User: The target is a TNase-like domain-containing protein from an unclassified Sphingomonas, possibly just one domain of it.

Target sequence: MATAAGVASAASTAAAAASALSGGKAVSARFTICGHAKRIDCMVDGDTFWMAGTKIRIADIDTPETHPPRCASEARAGKAATLEMQALLNAGPFTLVPIKRDVDRYGRKLRIVERDGKSLGEALVRTGLARRYGGGKRAPWCRTGWF

Starting minibinder: NIARLYDQFVRNYRSQRLAQARARRAAQGRPPLPPGADDDYDSAEYPEDDEFFDLDRMMRDMAAFIAAERRRHQ

The two are predicted to dock like this:
């Protein structure tokens, strides 16, 4: 449990937020698709989401770009990846597993999202909506040579 | 062919998005986007910019562009 910095009575929300960021503890939330409202629990795309007001990058995968995509197939796959990860996260509790590097150059928390010891990012890889990513060069998502 | 039309739309769209982001930042008195932004601009990585992106609108505009180009080549 992370130490609360203020004296505001947000102990249950702060404990959920601290649990999601401290690693190891199962956490849950109802994720929407990010819109114009303040971002608390919402999806940006298939590998990036907000939880408890913190922007999280799912570190073990790469998903198609949506802001903007490079082609129609990437646009479609990126939307599908976003909706599928939303469904996976909303299906029940999960854990946020830290990696060696805690934050990327853009200030996003780097985490692997797990349920029952298995990566939810890997679940997206099995459906073809994500690729495994461990650093290095990112492969394109525009389909011309793929199918 | 239709794949080239999709590629043409996306290149133009990315250029327009980058220009709009630069214009917004200038109007707000903010520092310009870094030099590498042209190659991999993604408003999701720049939180102040991603709230103006609408994927559904982009996909509608792409469909309209394709339809218009096909009519010009009939």
């Amino acid at each position: 449990m992370a130490t609360a910095a203020g004296v505001a009575s947000a102990a249950s929300t702060a404990a959920a937020a601290a649990s999601a960021l401290s690693g190891g503890k199962a956490v849950s939330a109802r994720f929407t698709i990010c819109g114009h409202a303040k971002r608390i629990d919402c999806m940006v795309d298939g590998d990036t989401f907000w939880m408890a007001g913190t922007k999280i990058r799912i570190a073990d995968i790469d998903t198609p770009e949506t802001h903007p995509p490079r082609c129609a197939s990437e646009a479609r796959a990126g939307k599908a990846a976003t909706l599928e990860m939303q469904a996976l996260l909303n299906a029940g509790p999960f854990t946020l597993v830290p990696i060696k590097r805690d934050v990327d150059r853009y200030g996003r928390k780097l985490r692997i999202v797990e349920r029952d010891g298995k990566s939810l990012g890997e679940a997206l890889v099995r459906t073809g909506l994500a690729r495994r990513y461990g650093g290095g060069k990112r492969a394109p998502w525009c389909r011309t040579g793929w199918f | 062919n239709i794949a080239r039309l999709y590629d043409q739309f996306v290149r133009n769209y990315r250029s327009q998005r980058l220009a709009q982001a630069r214009a917004r930042r200038a109007a707000q008195g903010r520092p310009p986007l870094p030099p590498g932004a042209d190659d991999d601009y993604d408003s999701a990585e720049y939180p102040e910019d991603d709230e103006f992106f609408d994927l559904d609108r982009m996909m509608r505009d792409m469909a309209a562009f394709i339809a218009a180009e096909r009519r010009r080549h009939q």

Expert: Every structure and binding outcome here is computed, and none comes from a measurement.

User: What does p.Tyr6Glu do in the binder's first helix?

Expert: It is expected to make a far stronger binder. The start has no reliable docked position, whereas Glu6 rests against target Ala72 and forms a salt bridge with target Arg76. A polar partner for that arginine plausibly helps anchor the helix. This becomes the working design.

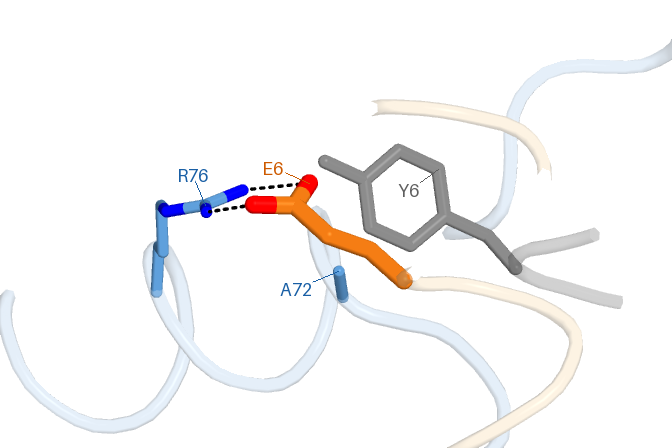
Binder p.Tyr6Glu with target Ala72 and Arg76, showing the old side chain in gray, the new in orange and target residues in blue. Here and below, any dashes link polar atoms that lie close in one sampled model; the description keeps to bonds found in a majority of the models.

User: What about p.Arg17Phe in helix 1 together with p.Asp42Thr in a loop?

Expert: The pair is expected to help, and both carry forward. Phe17 lies against target Pro68, as the arginine does. Thr42 removes a negative charge near target Asp45 and Glu65, and only grazes the latter. Binder Leu55 gains target Ala75, while binder Ser43 and Ala44 lose hydrogen bonds. Less repulsion is a likely benefit, but neither mutation is tested alone.

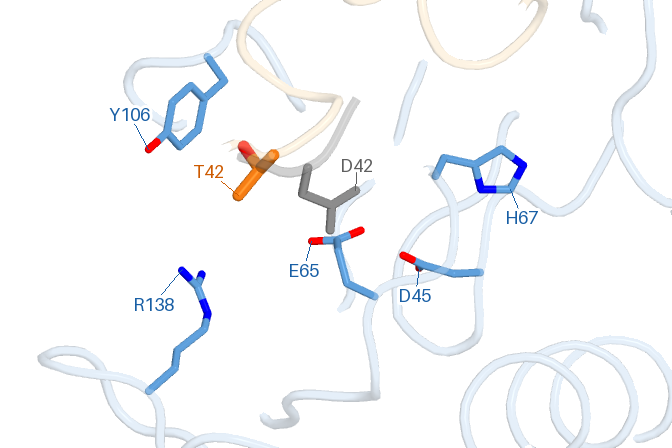
Binder p.Asp42Thr with target Asp45, Glu65 and His67.

User: How does p.Val10Leu fare in helix 1?

Expert: A far weaker binder is expected, so valine stays. Val10 nestles against target Pro69, Arg70, Cys71 and Ala72, while leucine keeps only Cys71 and Ala72. Binder Asp7 also loses its hydrogen bond to the target's Ala72 backbone. The longer side chain seems to fit poorly.

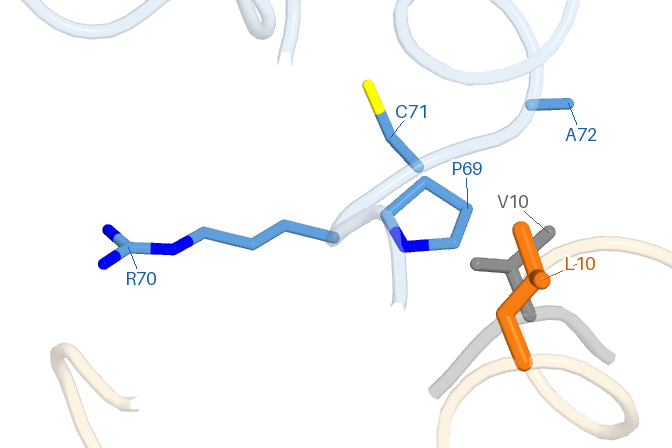
Binder p.Val10Leu with target Pro69 through Ala72.

User: And p.Glu51Gln in helix 3?

Expert: Predicted binding is about the same. Either side chain only skims target His36 and Arg39, so there appears to be little to lose. The working design keeps Glu51.

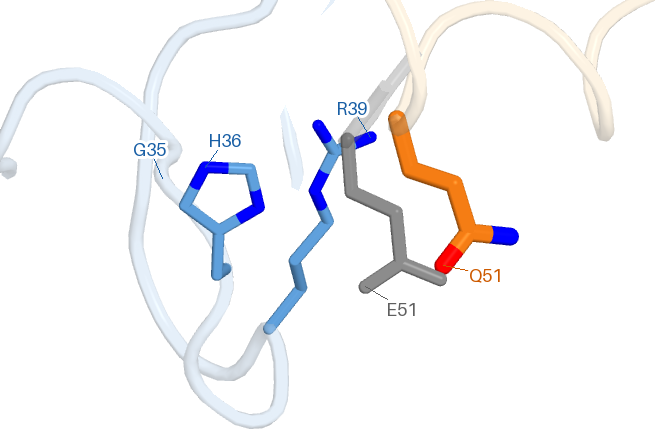
Binder p.Glu51Gln with target Gly35, His36 and Arg39.

User: What happens with p.Arg4Tyr in helix 1?

Expert: It is expected to make little difference and is not kept. Neither residue holds a consistent contact with the target in this comparison.

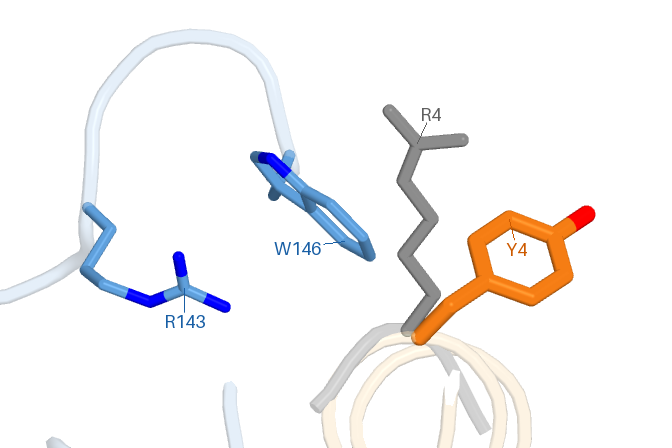
Binder p.Arg4Tyr with target Arg143 and Trp146.

User: This round brings p.Ala44Asp, in the loop. What is the outcome?

Expert: No real change is expected, and alanine stays. Ala44 brushes target Tyr106 and Arg108. Aspartate forms salt bridges with target Arg57, Arg108 and Arg138, but also approaches the target's acidic Asp47, Asp62 and Glu65. Attraction and repulsion may cancel.

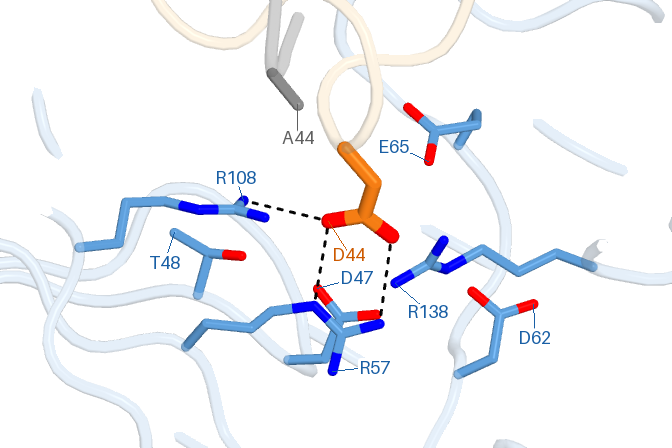
Binder p.Ala44Asp with target Asp47, Arg57, Asp62, Glu65, Arg108 and Arg138, the old binder overlaid on the new pose.

User: Back in helix 1, what does p.Glu6Gln do?

Expert: It is expected to neither help nor hurt. The salt bridge to target Arg76 becomes a hydrogen bond, suggesting that a polar group with this reach suffices even without a charge. Glu6 remains.

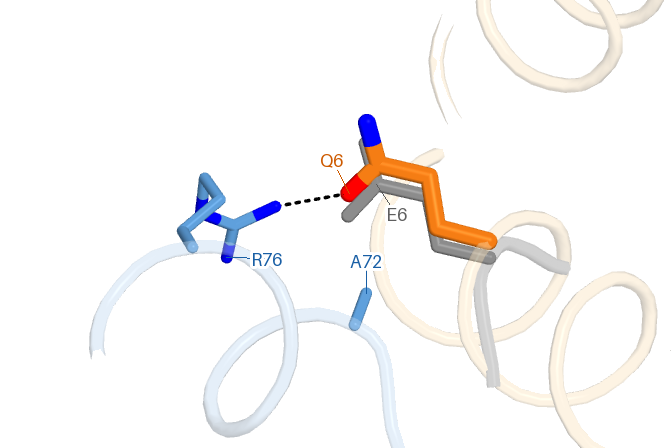
Binder p.Glu6Gln with target Ala72 and Arg76.

User: How about p.Asp50Ala in helix 3?

Expert: This is expected to be a stronger binder, and it becomes the working design. Asp50 forms salt bridges with target Arg39 and Lys55 and touches target Val44 and His67, whereas alanine just grazes His67. Neighboring binder Glu51 takes over the pairing with Arg39. That arrangement may be more favorable, though the contacts do not fully explain the gain.

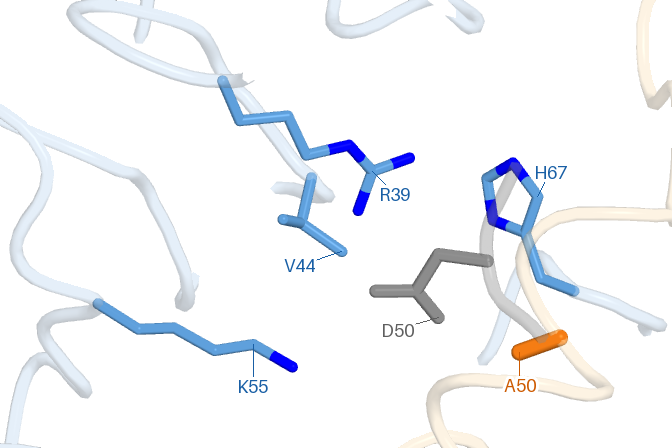
Binder p.Asp50Ala with target Arg39, Val44, Lys55 and His67.

User: What comes of p.Tyr41Leu in the loop?

Expert: Expected binding holds level, so tyrosine stays. Tyr41 hydrogen-bonds to the backbone of target His67 and leans on target Pro68, and leucine does neither. New contacts from nearby binder residues to target Glu65, His67 and Arg70 may compensate.

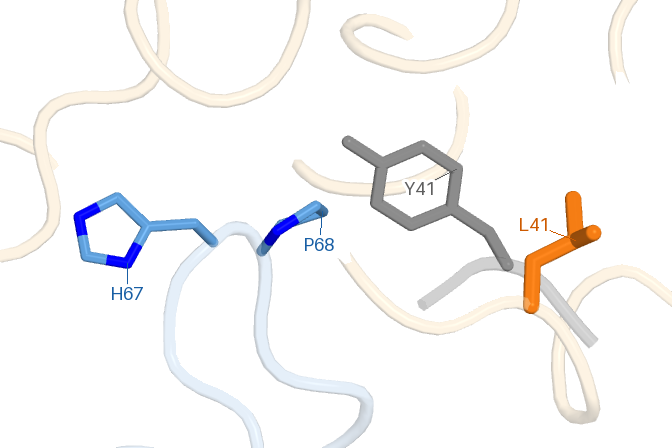
Binder p.Tyr41Leu with target His67 and Pro68.

User: And p.Val10Trp in helix 1?

Expert: It is expected to hurt greatly and is dropped. Tryptophan reaches target Ala75 but gives up target Arg70. Binder Asp7 again loses its hydrogen bond, and binder Met58 leaves target Pro69. Taken with the leucine result, this suggests a site sized for a compact side chain.

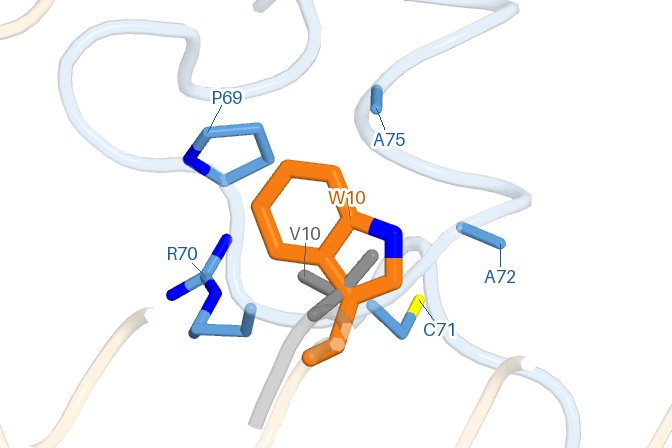
Binder p.Val10Trp with target Pro69 through Ala72, and Ala75.

User: What does p.Glu51Asn do in helix 3?

Expert: The prediction is essentially unchanged. Asparagine replaces the salt bridge to target Arg39 with a hydrogen bond, apparently an adequate substitute. The working design retains Glu51.

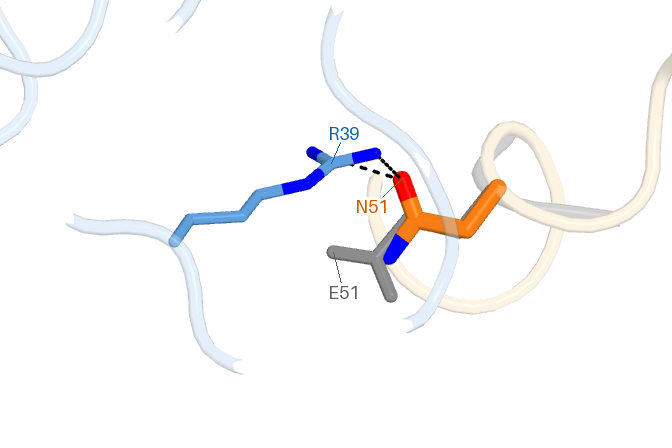
Binder p.Glu51Asn with target Arg39.

User: This round pairs p.Arg14Lys in helix 1 with p.Phe53Asn in a loop. What follows?

Expert: The variant is expected to be a far weaker binder, and neither mutation is kept. In the working design, Arg14 hydrogen-bonds to the target's Pro68 backbone and lies along its Pro68 and Arg70, while Phe53 covers target His67, Pro68 and Pro69. The variant cannot be placed with confidence. Its hold on this target loop may be lost, through either mutation or both.

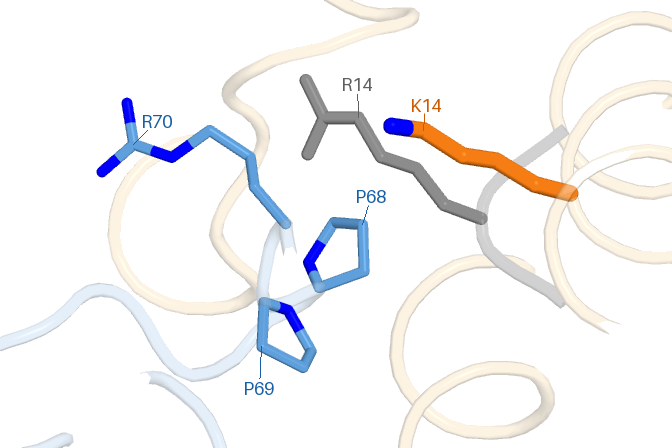
Binder p.Arg14Lys with target Pro68, Pro69 and Arg70, the variant overlaid on the earlier design's pose.

User: How does p.Arg11Glu do in helix 1?

Expert: It is expected to bind about as well. Arg11 rests on target Phe147, while glutamate only brushes target Arg70. Binder Arg14 loses its hydrogen bond, and binder Glu45 gains one to target Tyr106, perhaps an even trade. Arg11 stays.

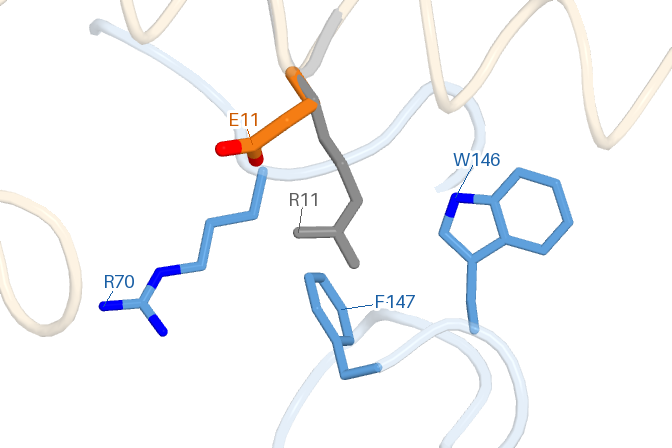
Binder p.Arg11Glu with target Arg70, Trp146 and Phe147.

User: What about p.Ser43Asp in the loop with p.Leu55Phe in helix 4?

Expert: Together they are expected to hurt, so both are set aside. Ser43 hydrogen-bonds to target Glu65, whereas aspartate puts a probably repulsive charge near target Asp45 and Glu65. Phe55 keeps leucine's contacts with target Thr66, Pro69, Ala75 and Lys79, but binder Met59 comes away from target Arg76 and Lys79. This round cannot separate the two effects.

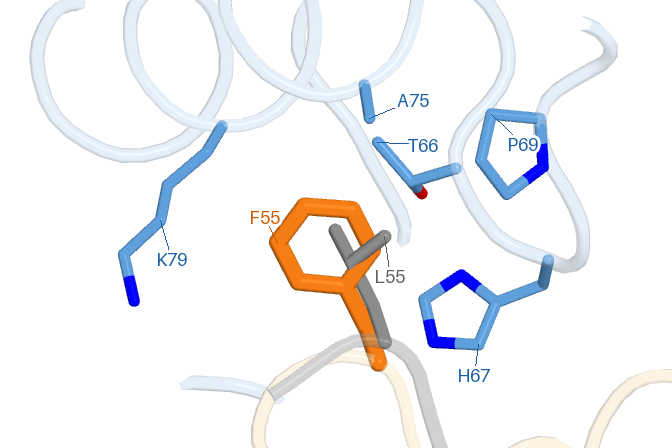
Binder p.Leu55Phe with target Thr66, Pro69, Ala75 and Lys79.

User: And p.Ala44Arg in the loop with p.Glu51Leu in helix 3?

Expert: Little change is expected, and neither carries forward. Arg44 keeps alanine's contact with target Tyr106 and adds target Arg108 and Arg138, at the price of facing like charges. Leu51 gives up the salt bridge to target Arg39. The gains and losses may balance.

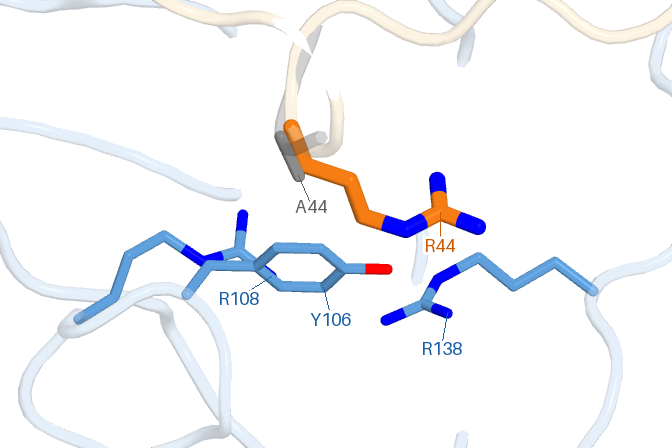
Binder p.Ala44Arg with target Tyr106, Arg108 and Arg138.

User: What is the effect of p.Arg14Trp in helix 1?

Expert: A comparable binder is expected. Tryptophan loses the hydrogen bond to the target's Pro68 backbone but still lies against its Pro68 and Arg70, and the backbones of binder Asp39 and Tyr41 gain hydrogen bonds to Arg70. Covering this surface may matter more than the charge. Arg14 remains.

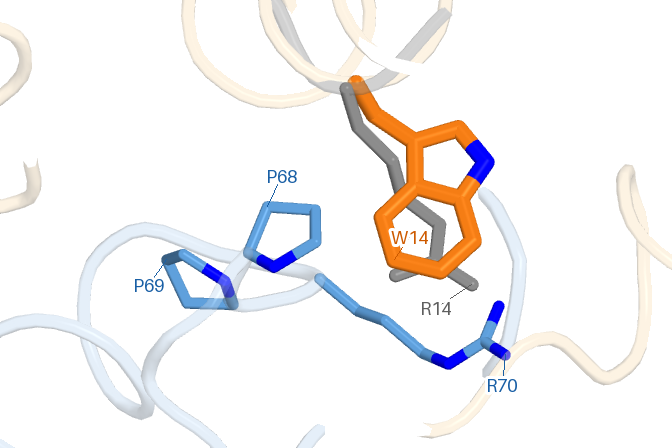
Binder p.Arg14Trp with target Pro68, Pro69 and Arg70.

User: What does p.Leu55Phe do on its own?

Expert: Alone it is expected to be neutral, and leucine stays. Phenylalanine touches the same target residues, and binder Met59 again loses target Arg76 and Lys79. This points to p.Ser43Asp, by itself or in combination, as the source of the earlier pair's decline.

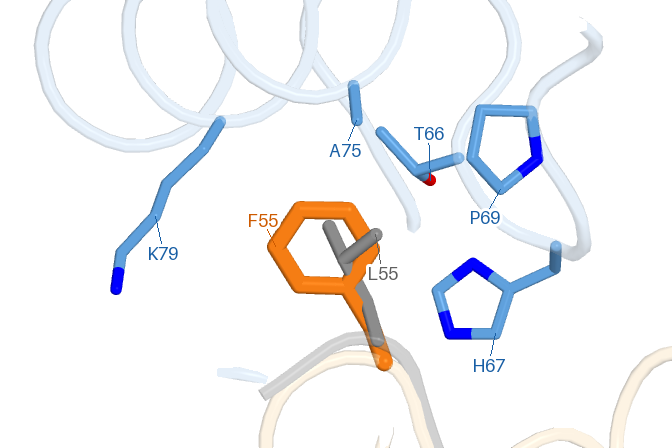
Binder p.Leu55Phe with target Thr66, His67, Pro69, Ala75 and Lys79.

User: How about p.Glu6Asp in helix 1 with p.Met58Glu in helix 4?

Expert: They are expected to hurt severely and are not adopted. The shorter Asp6 loses the salt bridge to target Arg76. Glu58 gives up methionine's contact with target Pro69 and only grazes target His67. The binder shifts, bringing its Asp54 against target Gly35 and His36. Lost reach, a charge at a nonpolar contact, or both could be responsible.

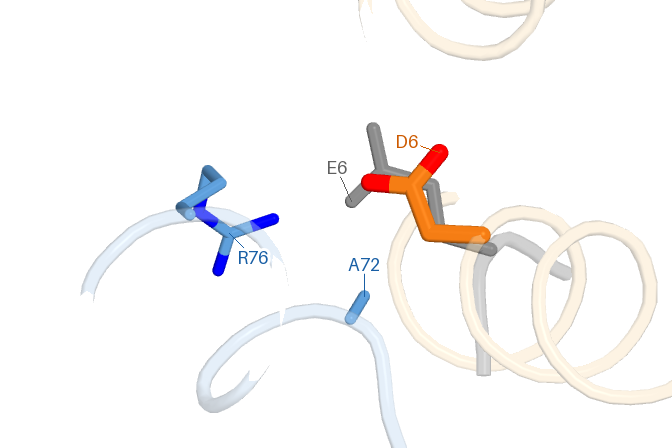
Binder p.Glu6Asp with target Ala72 and Arg76.

User: Which design ranks highest overall?

Expert: The working design, carrying p.Tyr6Glu, p.Arg17Phe, p.Asp42Thr and p.Asp50Ala. It has a confidently predicted interface and is expected to be a far stronger binder than the start.

Final sequence: NIARLEDQFVRNYRSQFLAQARARRAAQGRPPLPPGADDDYTSAEYPEDAEFFDLDRMMRDMAAFIAAERRRHQ

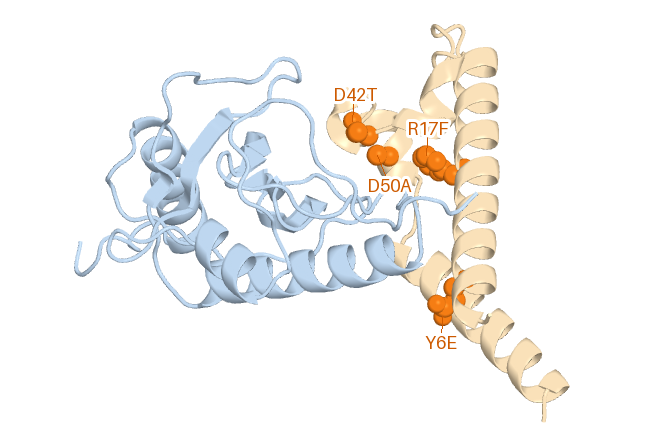
The whole final complex, with the target pale blue, the binder pale orange and side chains that differ from the start as orange spheres.

User: What does this target want from a binder?

Expert: The predictions favor a close fit around the target's stretch from His67 to Ala72. On the binder, that means compact valine at position 10 and, at position 6, glutamate or glutamine, polar and long enough to reach target Arg76. Nonpolar binder residues Phe17, Phe53, Leu55 and Met58 cover the target's Pro68 and Pro69, although their separate contributions are unresolved. Binder position 14 accepts arginine or tryptophan, and position 55 leucine or phenylalanine.

They also favor alanine over aspartate at binder position 50, and uncharged residues at 42 and 43 beside target Asp45 and Glu65, though the evidence for those two comes from paired mutations. Binder positions 4, 11, 41, 44 and 51 tolerate the substitutions tried.

The predictions argue against larger side chains at binder position 10, tyrosine at 6 and acids at 42 or 43. They also disfavor combining Lys14 with Asn53, or Asp6 with Glu58, each of which puts a polar residue in place of a nonpolar partner of target Pro69.